Our target is the bacterial ribosome hibernation promoting factor.

Here is its sequence: MNIQVEARHMQITDAIRDYAREKALKLERYYDRIITTEVLMDLDGGTPLVEVIVNASHNVTFIGKHRGEDMYGCIDNAMHKVAEQIRRHKDRIRDHKGPDHEAQSEAAMPPDEQLDGDE

And here is the minibinder we started from: MEELVKQIIDLQKQILKIVEDPEIRRTVLSYHFQMPSVLKRKLYSRFTEKELRQMKEMMENILRLVQ

Predicted complex (target, then binder):
Amino acid sequence: MNIQVEARHMQITDAIRDYAREKALKLERYYDRIITTEVLMDLDGGTPLVEVIVNASHNVTFIGKHRGEDMYGCIDNAMHKVAEQIRRHKDRIRDHKGPDHEAQSEAAMPPDEQLDGDE
Amino acid sequence: MEELVKQIIDLQKQILKIVEDPEIRRTVLSYHFQMPSVLKRKLYSRFTEKELRQMKEMMENILRLVQ
Repeated sequence: MNIQVEARHMQITDAIRDYAREKALKLERYYDRIITTEVLMDLDGGTPLVEVIVNASHNVTFIGKHRGEDMYGCIDNAMHKVAEQIRRHKDRIRDHKGPDHEAQSEAAMPPDEQLDGDE
Repeated sequence: MEELVKQIIDLQKQILKIVEDPEIRRTVLSYHFQMPSVLKRKLYSRFTEKELRQMKEMMENILRLVQ
């Protein structure tokens, strides 16, 4: 298991590095097939940008990206986008009979508390 | 702690009003976007008072150099 937090065109504080790592760890608890999680923080044209790239077993990759007004919000939204992709992936594996069974899928994913800023 | 956050944000805004150097602007902006919003008090626990005082000192030093 490997979590990498990187920054481009900016310096990051210990606070935000730890925040990103904590969110990545929660994601890995949600989906045990995660091999690597990369969090890239950037100022794109002076605007905060976060990209989360998750590589999982069987050559599966999930990518969430968010531009916004602060870096904590960008982390939250990018992680949420990845978590939603993972949830849909898990639903497809469980429901091999197609979309008409998605409404009956058992909700086993963790609460998405990070989007409410409960930290 | 809230007062320190307000002071840091105010210093960052003061610097950005006068600084022209693109590297100094980028540095101040990067820290500005990493500040806990005064309205997002849930994030305050991510910072120690020591870290905020160090950041305030950094902003004060930058402001002195660009004035």

Every structure and effect you'll hear about came from computation, and none from experiment.

In round one, the binder received S30E, F33Y and Q34S, which together decreased its predicted affinity relative to the parent sequence, meaning the best design so far. These positions lay in helix 2. S30 had rested on the target's M10, F33 had covered its L43, P48 and E69, and Q34 had hydrogen-bonded to its Q11, T13 and Y72. The variant could not be placed reliably on the target, and we couldn't single out one edit as the cause.

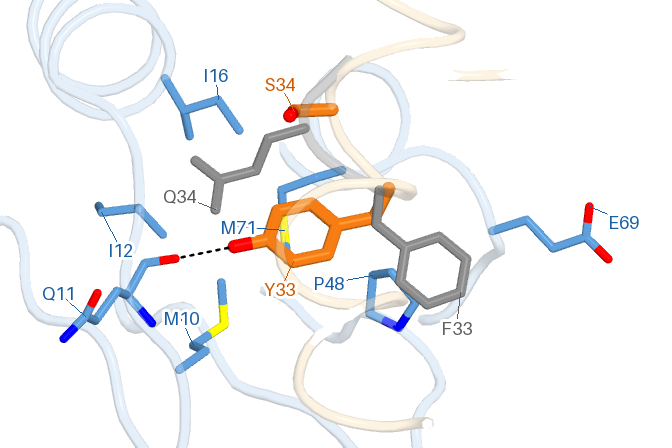
F33Y and Q34S near target M10, Q11, I12 and P48, with old side chains in gray, new ones in orange and target residues in blue. Here and below, any dashes link polar atoms that lie close in one sampled model; the discussion ignores those that don't recur across predictions.

Round two tried E2K, R25Y and F33V, and this variant was predicted to be a stronger binder than the parent sequence. Positions 2 and 25 made no lasting target contact before or after. Valine at 33 kept phenylalanine's packing on target L43 and P48 and its backbone hydrogen bond to M71, while trading contact with E69 for packing on M71. Nearby, the binder's L29 reached target L43 and G46, and S30 bonded to the backbone of target Q11, although Q34 and the binder's own L43 lost some contacts. Perhaps the smaller side chain let the helix sit closer, but the credit belonged to the set, and all three edits were carried forward.

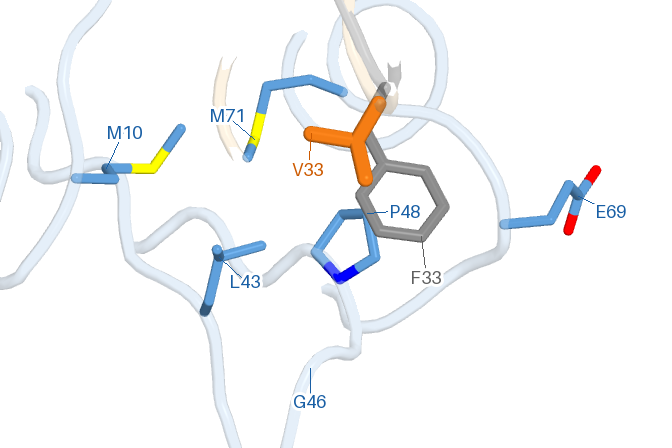
F33V beside target L43, P48, E69 and M71.

With round three's Q34E, R41F and L43I in place, the binder far underperformed the parent sequence in the predictions. Its Q34 had donated hydrogen bonds to the target backbone at Q11 and T13, which a charged glutamate cannot do. Its R41 had formed a salt bridge with target D76 and a hydrogen bond to Y19, both beyond a phenylalanine, and its L43 had leaned on target Y72. No trustworthy complex emerged, and either polar loss could have contributed.

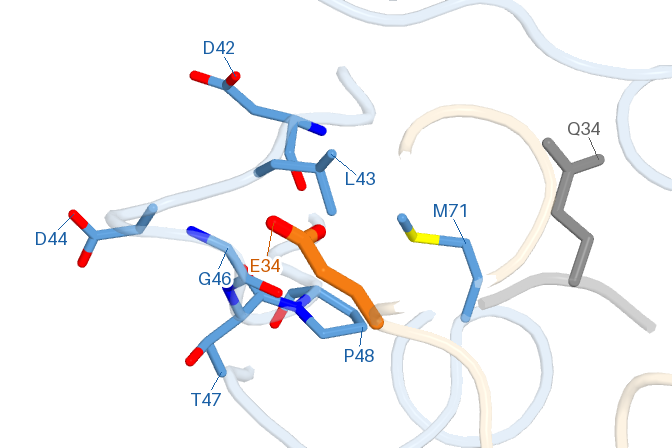
Q34E overlaid on the parent's pose, with target D42, L43, P48 and M71.

For round four's Y31H, V33K and Q34M variant, expected binding was much weaker than the parent sequence's. The binder's Y31 had lain across target Q11 and T13, hydrogen-bonding to the former. Lysine at 33 brought a charge to a greasy patch, and methionine at 34 kept the length of glutamine without its amide. Those were plausible liabilities, but the model found no convincing placement in which to examine them.

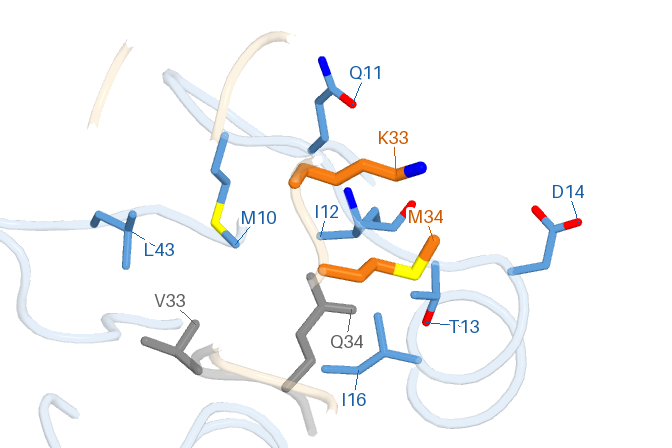
V33K and Q34M superimposed on the parent's pose, with target M10, Q11, I12, T13 and L43.

Round five applied Y31T, S37K and R46W, yielding what was modelled as a far looser binder. Besides removing the ring at 31, this replaced S37, which had hydrogen-bonded to target D70 and touched Y72. It also replaced R46, in the loop after helix 2, which had lain against target Y19 and paired with E22. The new arrangement was too uncertain to apportion blame.

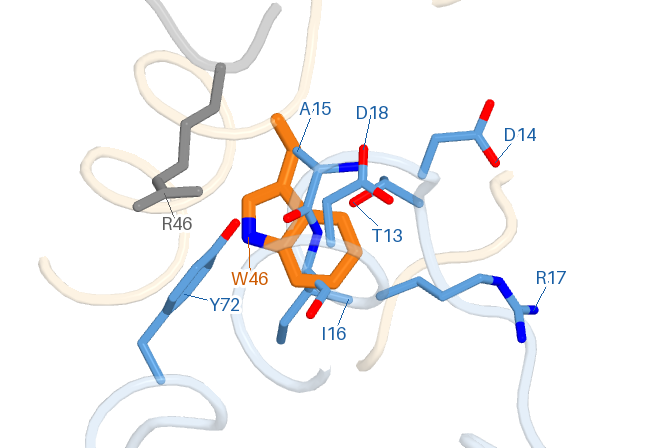
R46W laid onto the parent's pose, with target D14, A15, D18 and Y72.

In round six, R46L alone lowered predicted binding sharply. Arginine had offered both a hydrocarbon stem for the target's Y19 and a positive tip for its E22. Leucine could offer only hydrocarbon, and the variant had no dependable binding pose. I took that to mean this loop position needed arginine's reach, its charge, or both.

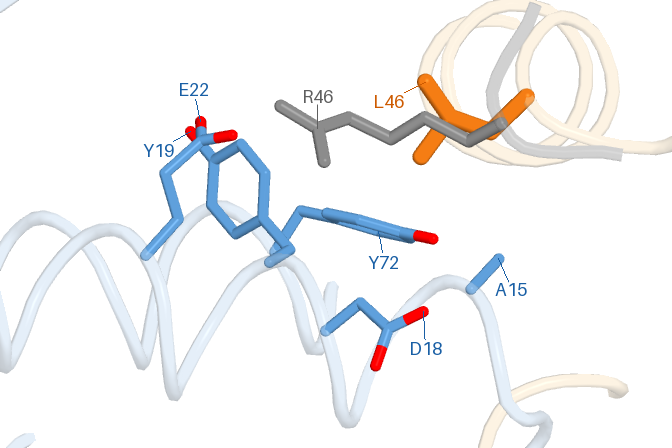
R46L overlaid on the parent's pose, near target A15, Y19 and E22.

Round seven's S37H change decreased the binder's computed affinity. Serine had fitted against target Y72 while bonding to D70. Histidine can make hydrogen bonds too, but its ring needs more room, which may be why the model could no longer position the binder with confidence.

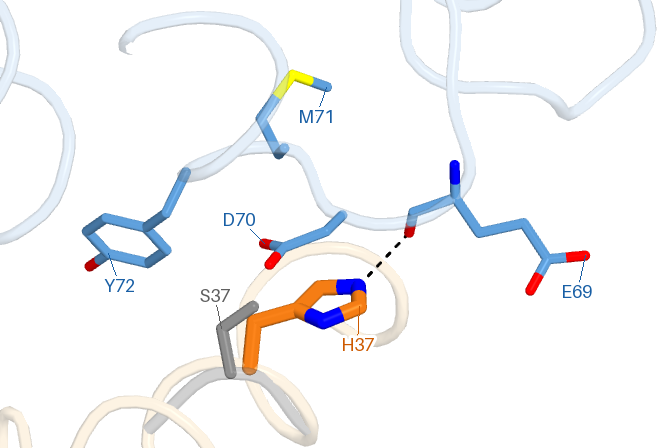
S37H alongside target D70, M71 and Y72.

The Q34A variant of round eight was predicted to be a much weaker binder than the parent sequence. Glutamine had packed on target I12 and I16 while hydrogen-bonding to T13 and the backbone of Q11 and T13. Alanine removed the side chain responsible, and no reliable complex remained. Since alanine suits a helix well, the likely cause was the lost interactions, which also fitted the earlier variants with serine, glutamate and methionine here.

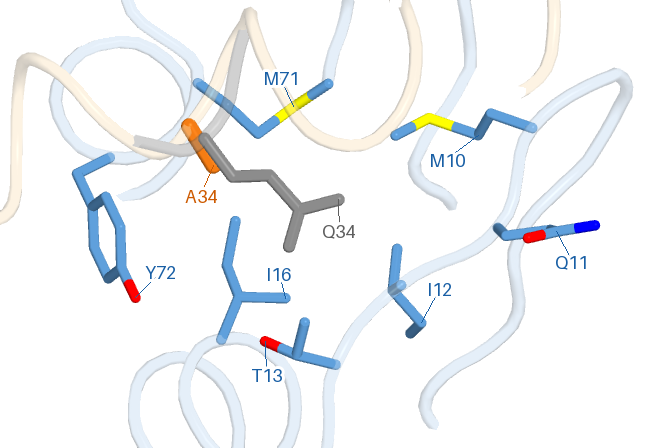
Q34A among target Q11, I12, T13 and I16.

With V33L in place in round nine, the binder was expected to underperform the parent sequence. Leucine still touched target L43, but lost valine's contacts with P48 and M71, including the backbone hydrogen bond. The binder's L29 also came away from target L43. An unfavorable approach between binder E51 and target D14 disappeared, apparently without compensating. Being hydrophobic wasn't enough here, and shape seemed to matter.

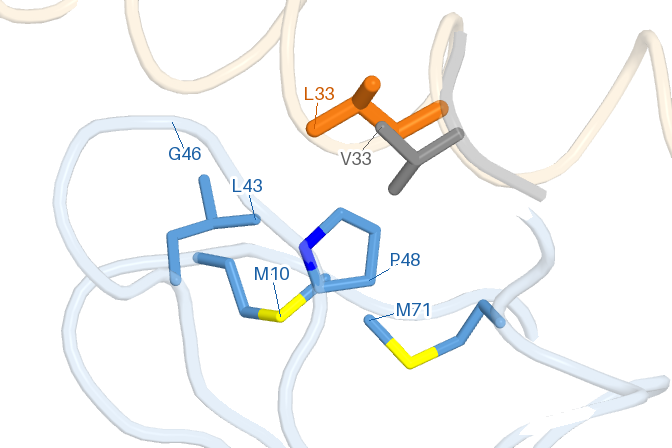
V33L facing target L43, P48 and M71.

For round ten's K50E variant, we expected stronger binding than the parent sequence's. This position in helix 3 had no persistent target contact as either lysine or glutamate, so the contacts didn't explain the gain. The edit was kept in the new parent sequence.

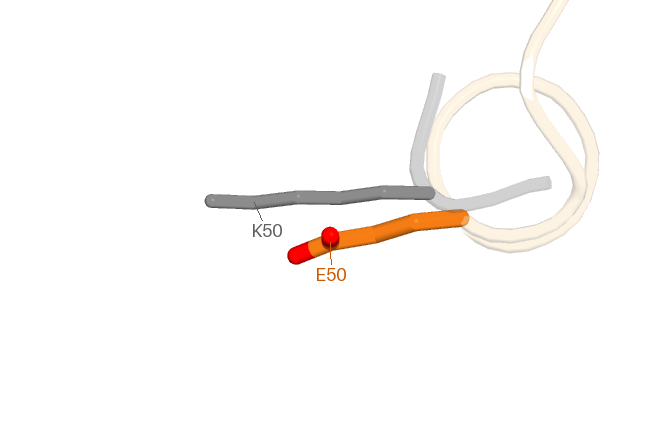
K50E, with no target residue close enough to draw.

L29V, R41H and R46K, applied in round eleven, yielded a far looser binder in the predictions. The binder's L29 had touched target L43 and G46, and its arginines had paired with target D76 and E22. Valine shortened the first side chain, histidine largely gave up the charge at 41, and lysine kept the charge at 46 with a different tip. With three edits and no credible pose, we couldn't tell whether lysine alone would have served.

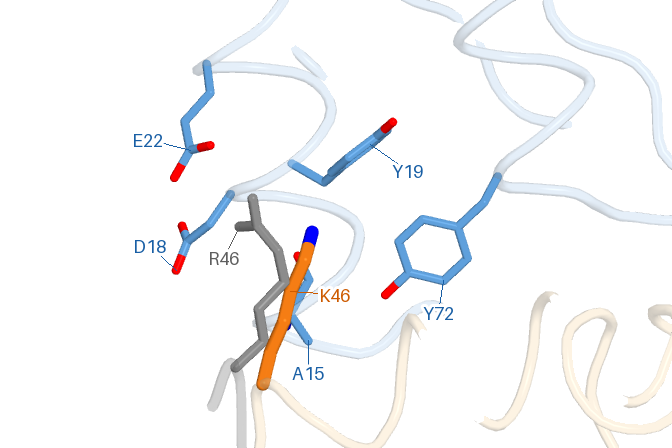
R46K superimposed on the parent's pose, with target A15, Y19 and E22.

In round twelve, S37M lowered computed binding. Methionine packed against target D70 and Y72, but serine's hydrogen bond to D70 was gone. Taken with histidine's result, this suggested that the site preferred a small hydrogen-bonding side chain to extra bulk.

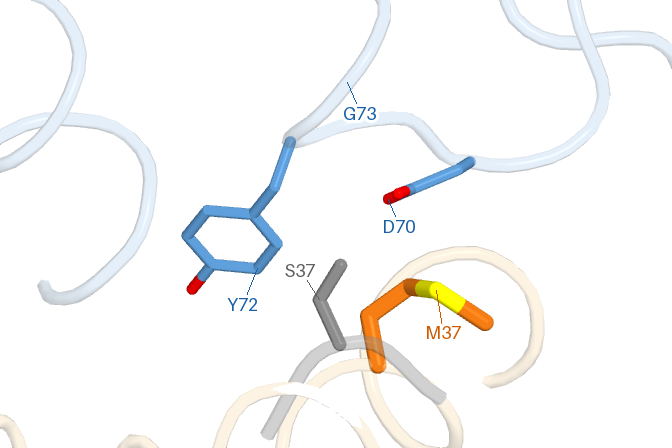
S37M next to target D70, Y72 and G73.

Round thirteen's S30D, R41T and R46G changes greatly decreased the binder's predicted affinity. S30 had nestled against target M10 and Q11, bonding to the latter's backbone. The edits put a negative charge there and removed the arginines that had paired with target D76 and E22. Any of these might have been costly, and the model did not settle on a bound arrangement.

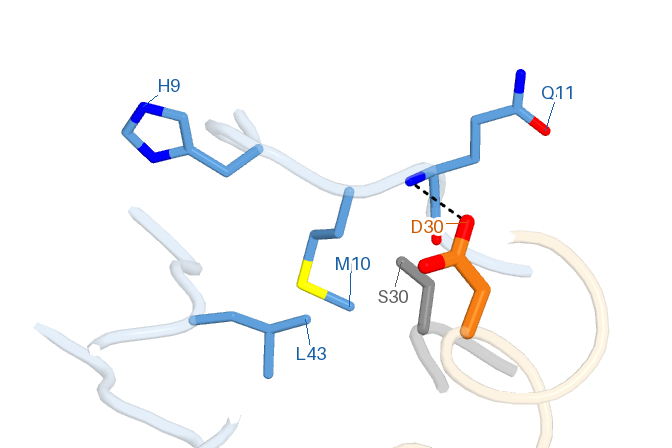
S30D beside target H9, M10 and Q11.

The P36K variant of round fourteen was predicted to be a far stronger binder than the parent sequence. Neither proline nor lysine made steady contact with the target, but their neighbors' contacts shifted. The binder's S37 gained packing on target M71 and a hydrogen bond to the backbone of Y72, and its V38 reached Y72 as well. In exchange, Y31 lost its hydrogen bond to target Q11, and V33 lost its packing and backbone bond with M71. Proline interrupts a helix's backbone hydrogen bonds, so replacing it may have let helix 2 seat itself better. P36K joined the parent sequence.

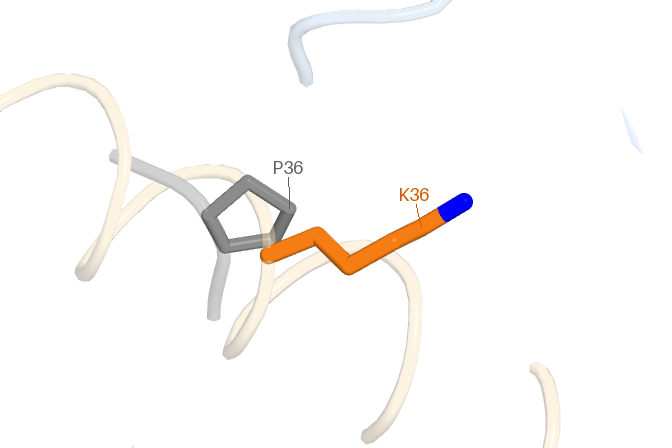
P36K, with no target residue within drawing range.

With L43I in the binder's loop, round fifteen's design was modelled to underperform the parent sequence. Isoleucine packed on target Y72 as leucine had, and the binder's R41 even picked up contact with target D70. The contacts gave no clear reason for the decline.

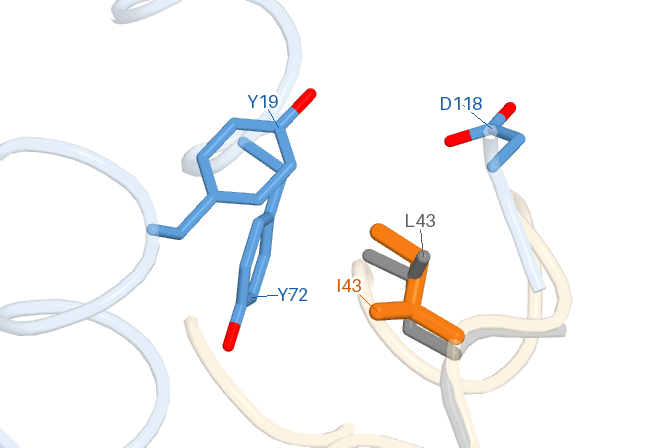
The binder's L43I edit near target Y19 and Y72.

For round sixteen's R26N variant, expected binding was roughly on par with the parent sequence's. Arginine had rested against target H9, whereas asparagine hydrogen-bonded to that residue's backbone. Elsewhere, the binder's R41 gained contact with target D70 and its V33 lost contact with target L43. These exchanges may have balanced out, and the parent sequence kept its arginine.

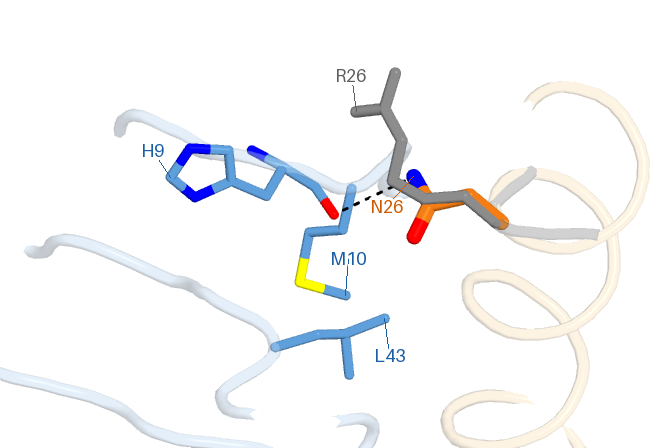
R26N close to target H9 and M10.

S30Q, applied in round seventeen, yielded a much looser binder by prediction. Serine had sat close against target M10 and Q11, with a hydrogen bond to the Q11 backbone. Glutamine is also polar but considerably longer, and the variant could not be confidently placed. A shortage of room would fit this result, as well as those of the earlier variants carrying glutamate or aspartate here.

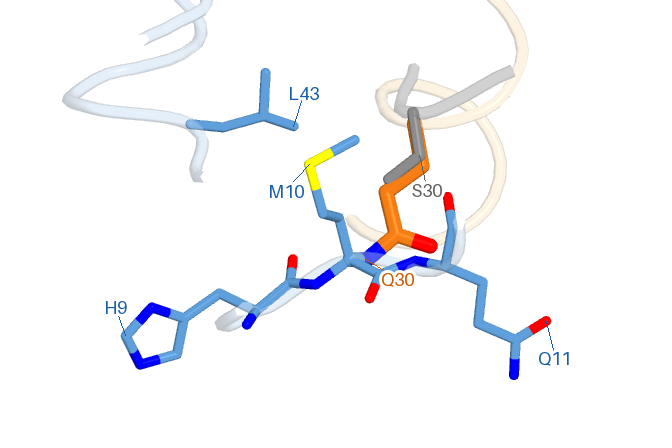
S30Q against target H9, M10 and Q11.

In round eighteen, L29N, V33I and R46E lowered predicted binding steeply. Asparagine at 29 lost leucine's contact with target L43, while isoleucine at 33 kept that contact but lost P48. Glutamate at 46 still lay on target Y19, but the salt bridge to E22 was gone. The binder's S37 and F47 also slipped off target M71 and T13, respectively, though R41 gained contact with D70. The charge reversal agreed with the lesson of R46L, but its share of the loss couldn't be separated.

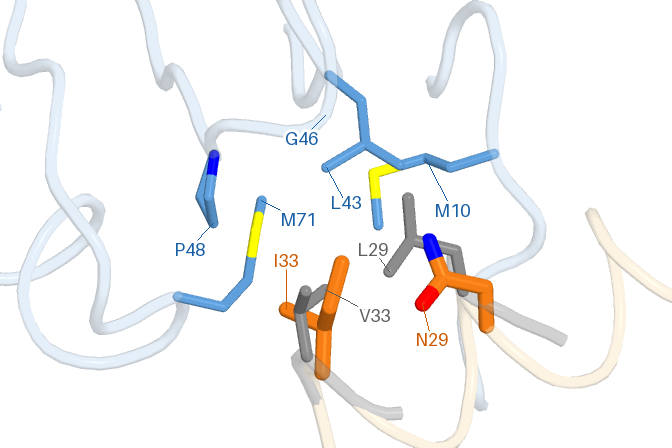
V33I and L29N near target M10, L43 and P48.

The best design overall was therefore the one from round fourteen, carrying E2K, R25Y, F33V, P36K and K50E. It had a confidently modelled interface and was predicted to bind far better than the starting design.

Here is its sequence: MKELVKQIIDLQKQILKIVEDPEIYRTVLSYHVQMKSVLKRKLYSRFTEEELRQMKEMMENILRLVQ

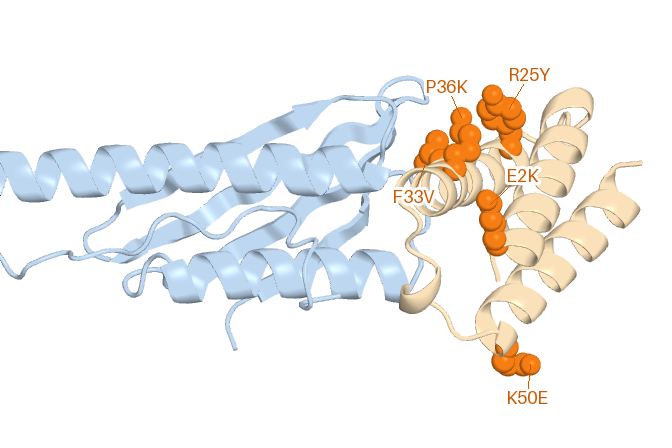
The whole final complex, with the target in pale blue, the binder in pale orange and the side chains that differ from the start as orange spheres.

So what does this target want from a binder? The predictions favor an interface carried by helix 2 and the loop after it. Glutamine at 34 hydrogen-bonds along the target's Q11 to T13, and arginine at 46 lies on its Y19 and pairs with E22. Positions 30 and 37 favor serine, small enough to approach the target's Q11, D70 and Y72 and bond to them. Position 33 favors a compact valine against target L43 and P48, and the binder's 43 favors leucine over isoleucine against Y72.

Around these, the best model keeps L29 on target L43, Y31 on Q11 and T13, and K40 and R41 paired with the acidic patch at D70 and D76, though none of those was tested alone. Position 26 tolerates asparagine as well as arginine. The predictions argue against enlarging either serine, removing the amide at 34 or the positive charge at 46, and leaving proline at 36. They also favor looking beyond the contact surface, since lysine at 36 and glutamate at 50 each improved computed binding without steadily touching the target.